The target was Cupin from Streptomyces, with the sequence: MNIINPSEDRTIKTASAVMYGLAAPSQGSEQVATWKVSVIDGGESPVHVIDKDQIWMPIAGSFEFTVDGETEQISAGQALVVPAGSVRQFRSTGQPLEALVAMQAGALVSIPGTEGANPIPWAV

The starting design was an 84-residue minibinder, with the sequence: MTKKEILKEQLKTAKKLLKEYKGTTHAKGIEEAVSSAEKAVKKFDSMSDGQLKIVFNKLPFIQVIVDAKDPLAIKLRELYNELN

All structures and effects on binding described here came from computation, and none was measured.

## Design 1: K58W/F61I

The double substitution K58W/F61I, in helix 3 of the binder, was predicted to destabilize the complex relative to the starting design, which served as the first baseline. K58 had formed a hydrogen bond to the backbone of target D9 and lain against I12 and P121, while F61 sat among the target's nonpolar I12, V109, P121 and W122. The variant could not be placed reliably on the target. Losing either the lysine's amine or the broad phenyl ring may have been responsible.

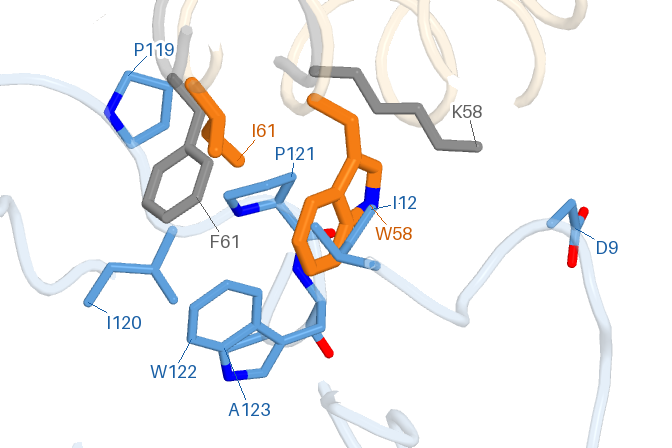
K58W/F61I overlaid on the baseline pose near target D9, I12, P121 and W122, with old side chains in gray, new ones in orange and target residues in blue. Each close-up shows one of several predicted models, with close polar atoms joined by dashes; some don't hold up in repeat predictions, and the text doesn't count them.

## Design 2: E32L

In helix 2, E32L was expected to reduce affinity. The glutamate had only grazed target T11, and no dependable binding mode emerged for the leucine variant. The substitution removed a negative charge from the edge of the interface, but so faint a contact did not explain the result.

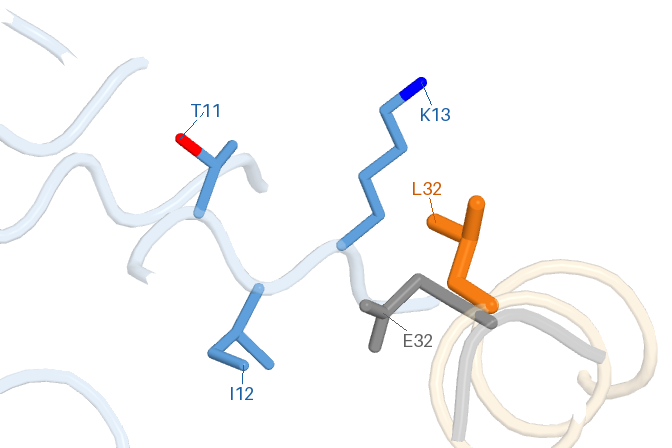
E32L overlaid on the baseline pose, beside target T11, I12 and K13.

## Design 3: P60K

P60K, in helix 3, was predicted to destabilize the complex. The binder's proline had rested against target P119, a pairing of compact, nonpolar rings. A long, charged lysine was plausibly a poorer partner for that surface, although the modelled complex was too uncertain to show where it went.

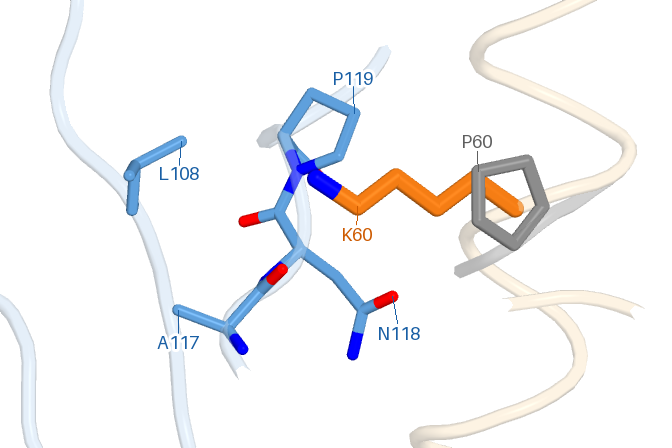
P60K superimposed on the baseline pose, with target A117, N118 and P119.

## Design 4: K69V

The loop substitution K69V was expected to reduce affinity. K69 had leaned on T114 in a target loop, and the variant gave no trustworthy pose for comparison. Valine is short and branched, so it may have lacked the reach of lysine or suited the binder's loop less well.

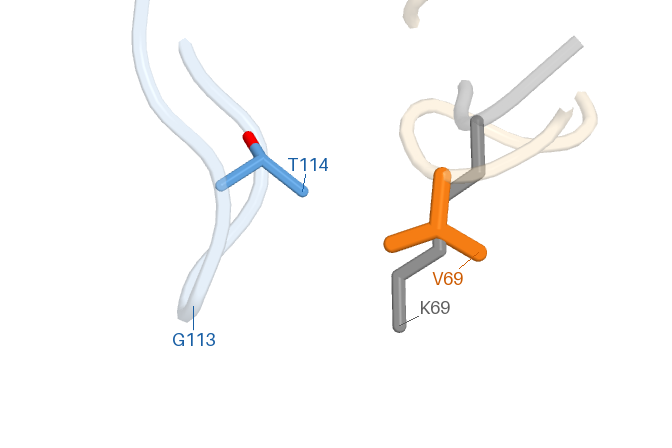
K69V beside target G113 and T114.

## Design 5: N57A

N57A, in helix 3, was predicted to stabilize the complex greatly. Alanine touched the same target residues as asparagine had, P119, P121 and V124, and binder I54 gained a contact with target S26.

The likely explanation lay in the character of this patch. Proline and valine side chains offer no hydrogen bonds to repay an amide for the water it sheds on burial. A methyl group carries no such cost and may have let the helix settle closer, and alanine also favors helical structure more than asparagine does. This design became the baseline.

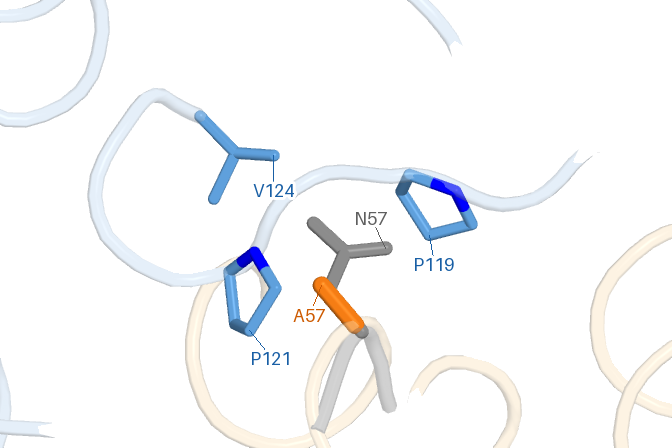
N57A among target P119, P121 and V124.

## Design 6: P60K/Q63V

Adding P60K/Q63V to helix 3 was expected to reduce affinity sharply. K60 stayed against target P119 and formed hydrogen bonds to N118 and the backbone of A117. V63, however, could not reproduce the glutamine's hydrogen bond to target N118 and scarcely reached that residue. Farther along the binder, V64 exchanged target V109 for I111 and N118, A68 lost target I111, and K69 lost target T114. The new hydrogen bonds apparently did not compensate for the disturbed fit.

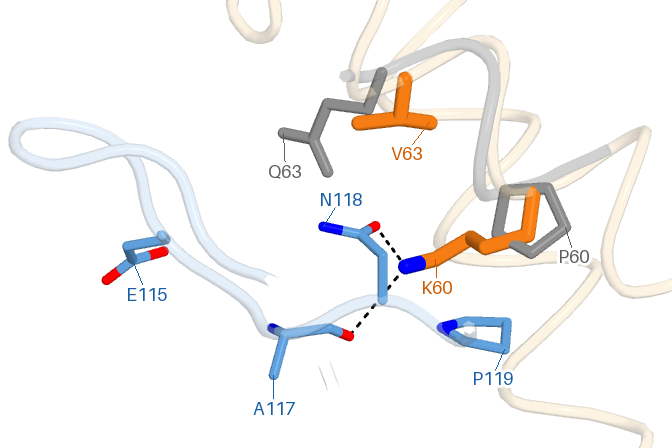
P60K/Q63V with target E115, A117, N118 and P119.

## Design 7: K28E/E32M

The helix 2 pair K28E/E32M was expected to enhance affinity. In the N57A baseline, binder E32 formed a salt bridge with target K13, while K28 had no lasting contact with the target. In the variant, E28 took over the salt bridge, and both E28 and M32 packed against K13.

A lysine offers a charged tip and a hydrocarbon stem, and this arrangement seemed to serve both while removing a nearby positive charge. It also suggested why E32L had fared differently, since that design removed an acid without supplying another. Neither substitution was tested alone, and both were carried forward with N57A as the new baseline.

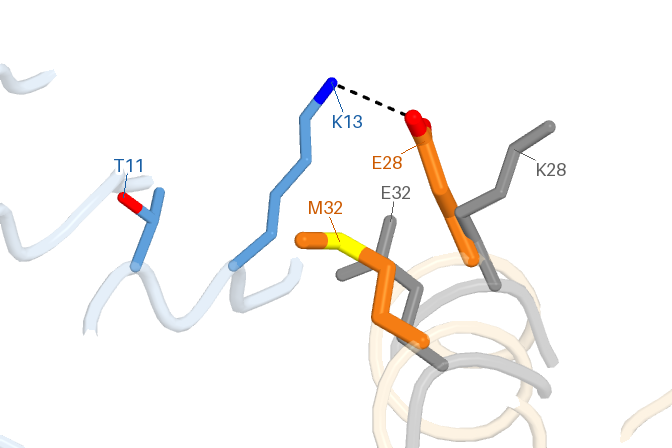
K28E/E32M next to target T11 and K13.

## Design 8: Q63M/R77S

Q63M/R77S, spanning helices 3 and 4, was predicted to destabilize the complex. M63 gave up the hydrogen bond to target N118 and made only glancing contact with T114, E115 and N118. Binder R77 had lain across target G116 and N118; the much shorter serine instead formed a hydrogen bond to N118, which binder P60 now touched as well. Moving the hydrogen bond to another position apparently did not replace what glutamine and arginine had provided together.

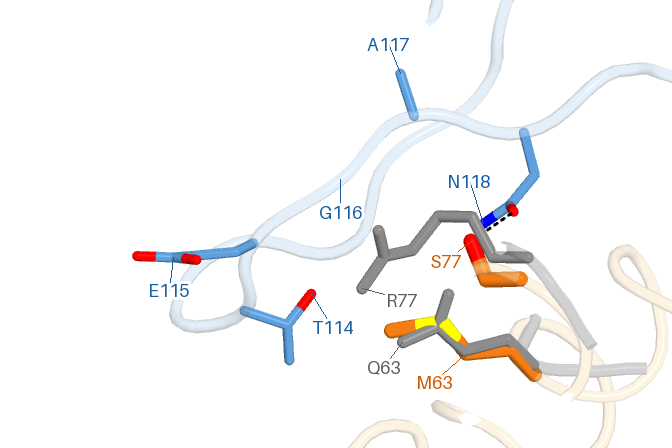
Q63M/R77S along the target segment from T114 to N118.

## Design 9: F61V/Y80F

A large reduction in affinity was expected for F61V/Y80F. In helix 3, V61 retained target P121 but lost I12, V109 and W122, whereas F80 in helix 4 met target P119 as tyrosine had. Binder K58 picked up target I12, and V64 picked up target I111 and N118. The contacts pointed to an underfilled hydrophobic site around position 61, although this design alone could not separate the two substitutions.

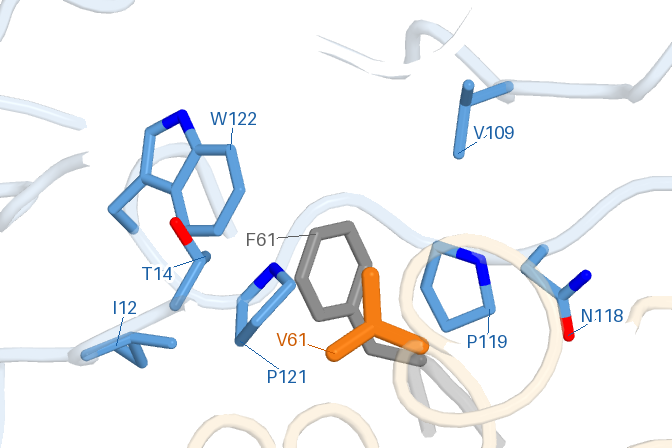
F61V with target I12, V109, P121 and W122.

## Design 10: E28G/F61M

E28G/F61M was predicted to destabilize the complex severely. Glycine in helix 2 abolished both the salt bridge and the packing with target K13. In helix 3, M61 kept target P121 and W122 and added I120, but no longer reached I12 or V109. New contacts from binder K58, V64 and I65 did not offset these changes. A flexible methionine probably replaced the flat ring poorly, but the lost charge pair and glycine's tendency to loosen helices could also have contributed.

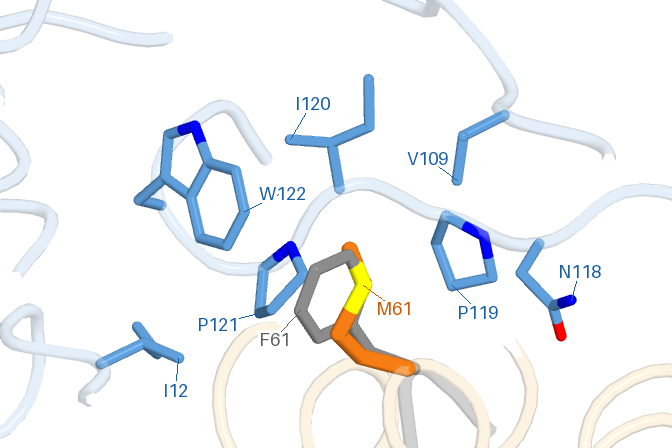
F61M with target I12, V109, I120, P121 and W122.

## Design 11: K58Y

On its own, K58Y in helix 3 was expected to reduce affinity. Tyrosine preserved the contact with target P121 and added I12, but the hydrogen bond to the backbone of target D9 disappeared. A lysine amine on its flexible stem is well suited to reaching a backbone carbonyl, and that polar link seemed to be worth more here than extra aromatic surface.

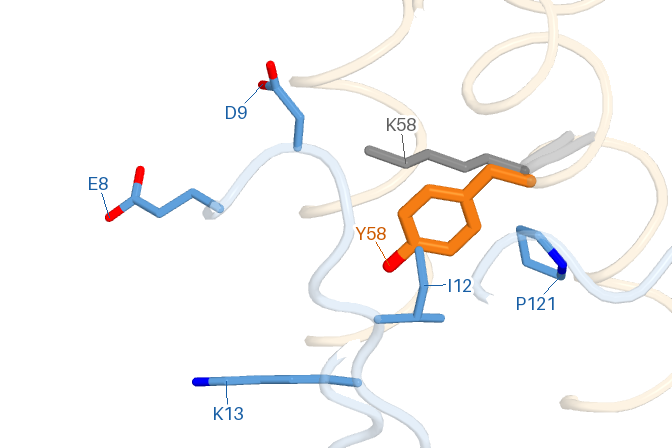
K58Y near target D9, I12 and P121.

## Design 12: A57L/R77K

Combining A57L in helix 3 with R77K in helix 4 was predicted to destabilize the complex greatly. A57 had fitted against target P119, P121 and V124, and R77 against target G116 and N118, but the variant had no reliably defined position on the target. Leucine may have been too bulky for a space that suited a methyl group. Lysine kept the charge of arginine but lacked its flat guanidinium group, and may have shared in the loss.

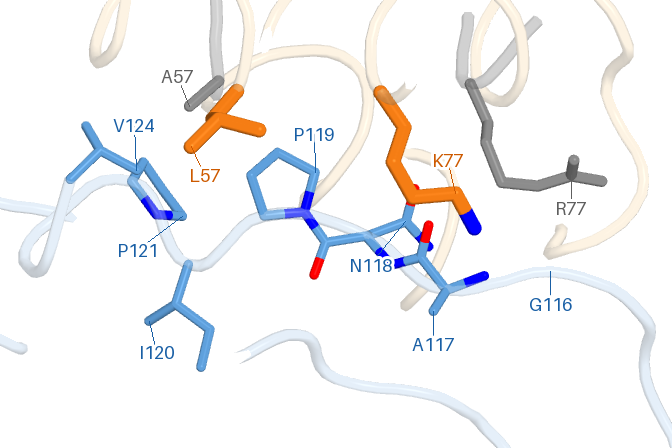
A57L/R77K overlaid on the baseline pose, with target G116, N118, P119, P121 and V124.

## Design 13: I54N

I54N, in helix 3, was expected to reduce affinity. Isoleucine had nestled against target R10, S26 and V124, whereas asparagine only brushed these residues and the nearby Q27 and P121. Binder K58 gained target I12 without making up the difference. The site appeared to prefer a branched hydrocarbon, which can cover a valine and the stem of an arginine, to a smaller polar amide.

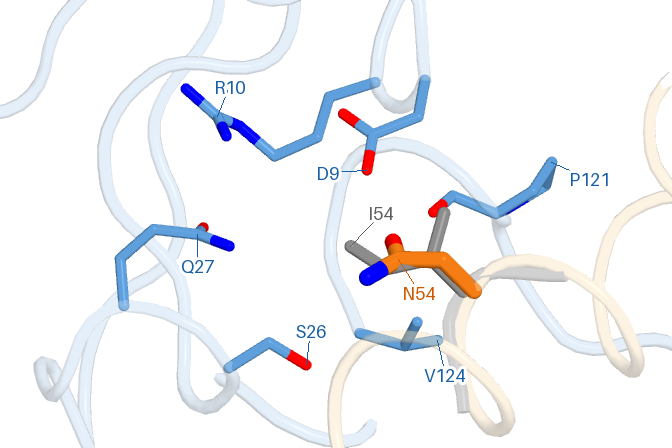
I54N among target R10, S26, Q27, P121 and V124.

## Design 14: M32F/Q63R

For M32F/Q63R, the prediction was a strongly destabilized complex. F32 spread from helix 2 over target T11, I12 and K13, but binder E28 lost its salt bridge and packing with K13. In helix 3, R63 formed a hydrogen bond to the backbone of target E115 in place of the glutamine's bond to N118. Binder K58, V64 and I65 also gained contacts. Either larger side chain may have done harm by trading a well-matched polar interaction for less useful contact.

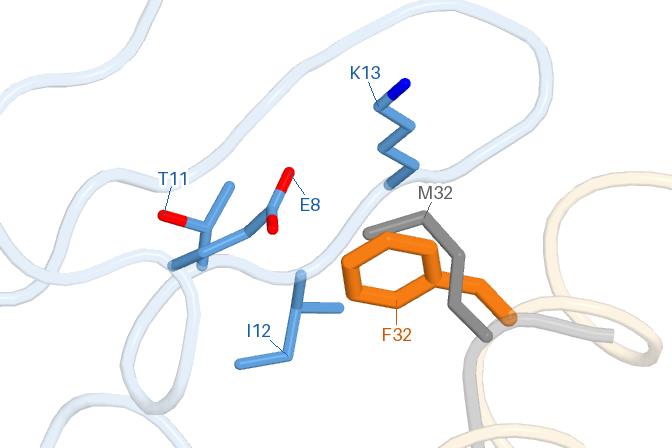
M32F beside target E8, T11, I12 and K13.

## Design 15: Y80F

Y80F alone, in helix 4, was expected to leave affinity essentially unchanged. Either ring lay against target P119, and binder T25 gained a contact with target A15. The hydroxyl therefore seemed dispensable, which implicated F61V as the main cause of the large predicted loss in design 9. The baseline kept its tyrosine.

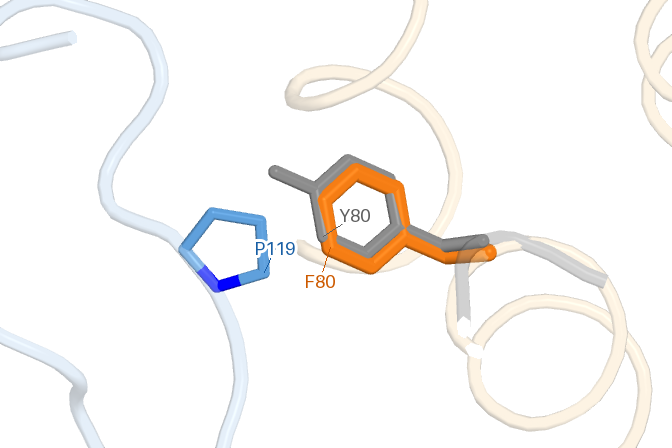
Y80F against target P119.

## Design 16: G50L

G50L, early in helix 3, was predicted neither to stabilize nor to destabilize the complex appreciably. Leucine, like glycine, merely skimmed target S26, while elsewhere binder T25 and K58 gained target A15 and I12, respectively. Position 50 probably lay too far toward the rim for added hydrophobic bulk to be buried, and the substitution was not retained.

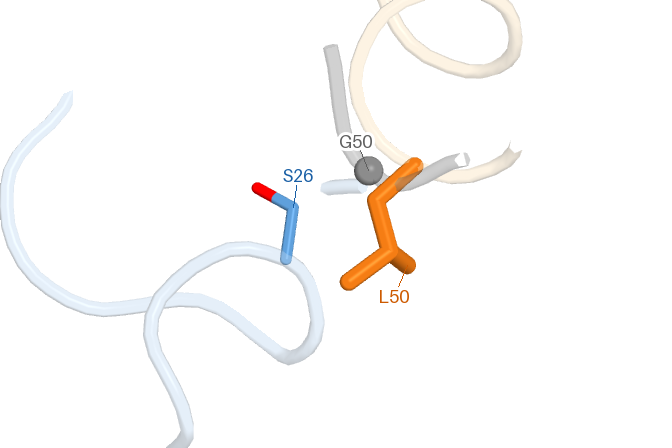
G50L near target S26.

## Design 17: P60K/R77N

P60K/R77N was expected to reduce affinity substantially. K60 in helix 3 contacted target N118 and P119 and formed a hydrogen bond to N118, but binder Q63 lost its own bond to that residue. N77 in helix 4 made no persistent contact with the target. In addition, F61 lost target V109, K58 shifted from target P121 to I12, and V64 gained target N118.

Every design containing P60K had fallen below its baseline. Here the lysine may have competed with Q63 for a partner, though its share could not be separated from the loss of the arginine.

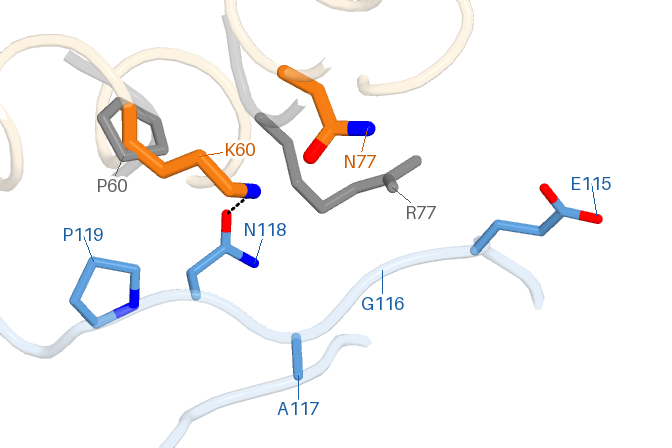
P60K/R77N along the target segment from E115 to P119.

## Design 18: A68L/Y80W

A68L/Y80W, which enlarged a loop residue and a helix 4 residue, was predicted to destabilize the complex greatly. L68 kept target I111 but lost T114, W80 remained on target P119, and binder V64 gained target N118. These modest changes in contact did not account for so large an effect. Crowding at either position was possible, but neither substitution was examined separately.

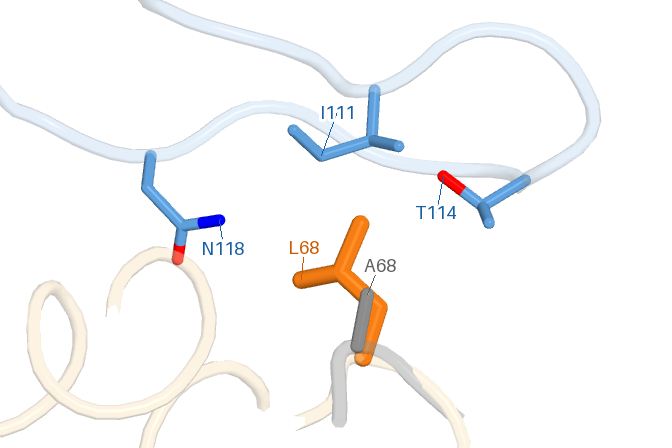
A68L with target I111, T114 and N118.

## The preferred design and its interface

The best design overall was design 7, which carried K28E/E32M/N57A. It was expected to have much higher affinity than the starting design, and its interface was predicted with confidence.

Its sequence was: MTKKEILKEQLKTAKKLLKEYKGTTHAEGIEMAVSSAEKAVKKFDSMSDGQLKIVFAKLPFIQVIVDAKDPLAIKLRELYNELN

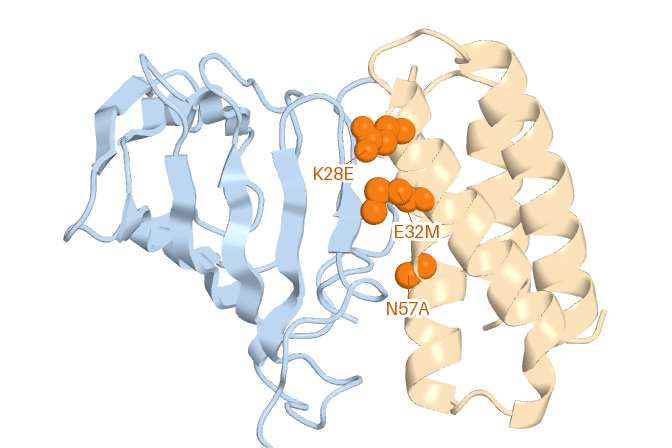
The whole final complex, with the target in pale blue, the binder in pale orange and the side chains of K28E/E32M/N57A as orange spheres.

The predictions favored a binder whose helix 3 matched a largely nonpolar target surface in both size and chemistry. The clearest gain came from a small alanine at binder position 57, facing target P119, P121 and V124. Around it, the preferred side chains were a branched hydrophobe at 54, a compact proline at 60 and a phenylalanine at 61 broad enough to span target I12, V109, P121 and W122.

Beyond this core, the predictions favored specific polar partners: binder K58 for the backbone of target D9, Q63 for target N118, and E28, accompanied by M32, for target K13. They also favored keeping binder A68 and K69 near target T114, R77 against target G116 and N118, and either tyrosine or phenylalanine at 80 against target P119. Position 50 accepted glycine and leucine about equally.

The changes to avoid, according to the predictions, were a polar amide at 54 or 57, an aromatic ring at 58, lysine at 60, a smaller side chain at 61 and valine at 69. Added bulk at 32, 57, 68 or 80 was also suspect, although that evidence came only from paired substitutions. Extra contacts were repeatedly predicted to be a poor exchange for the well-matched ones they replaced.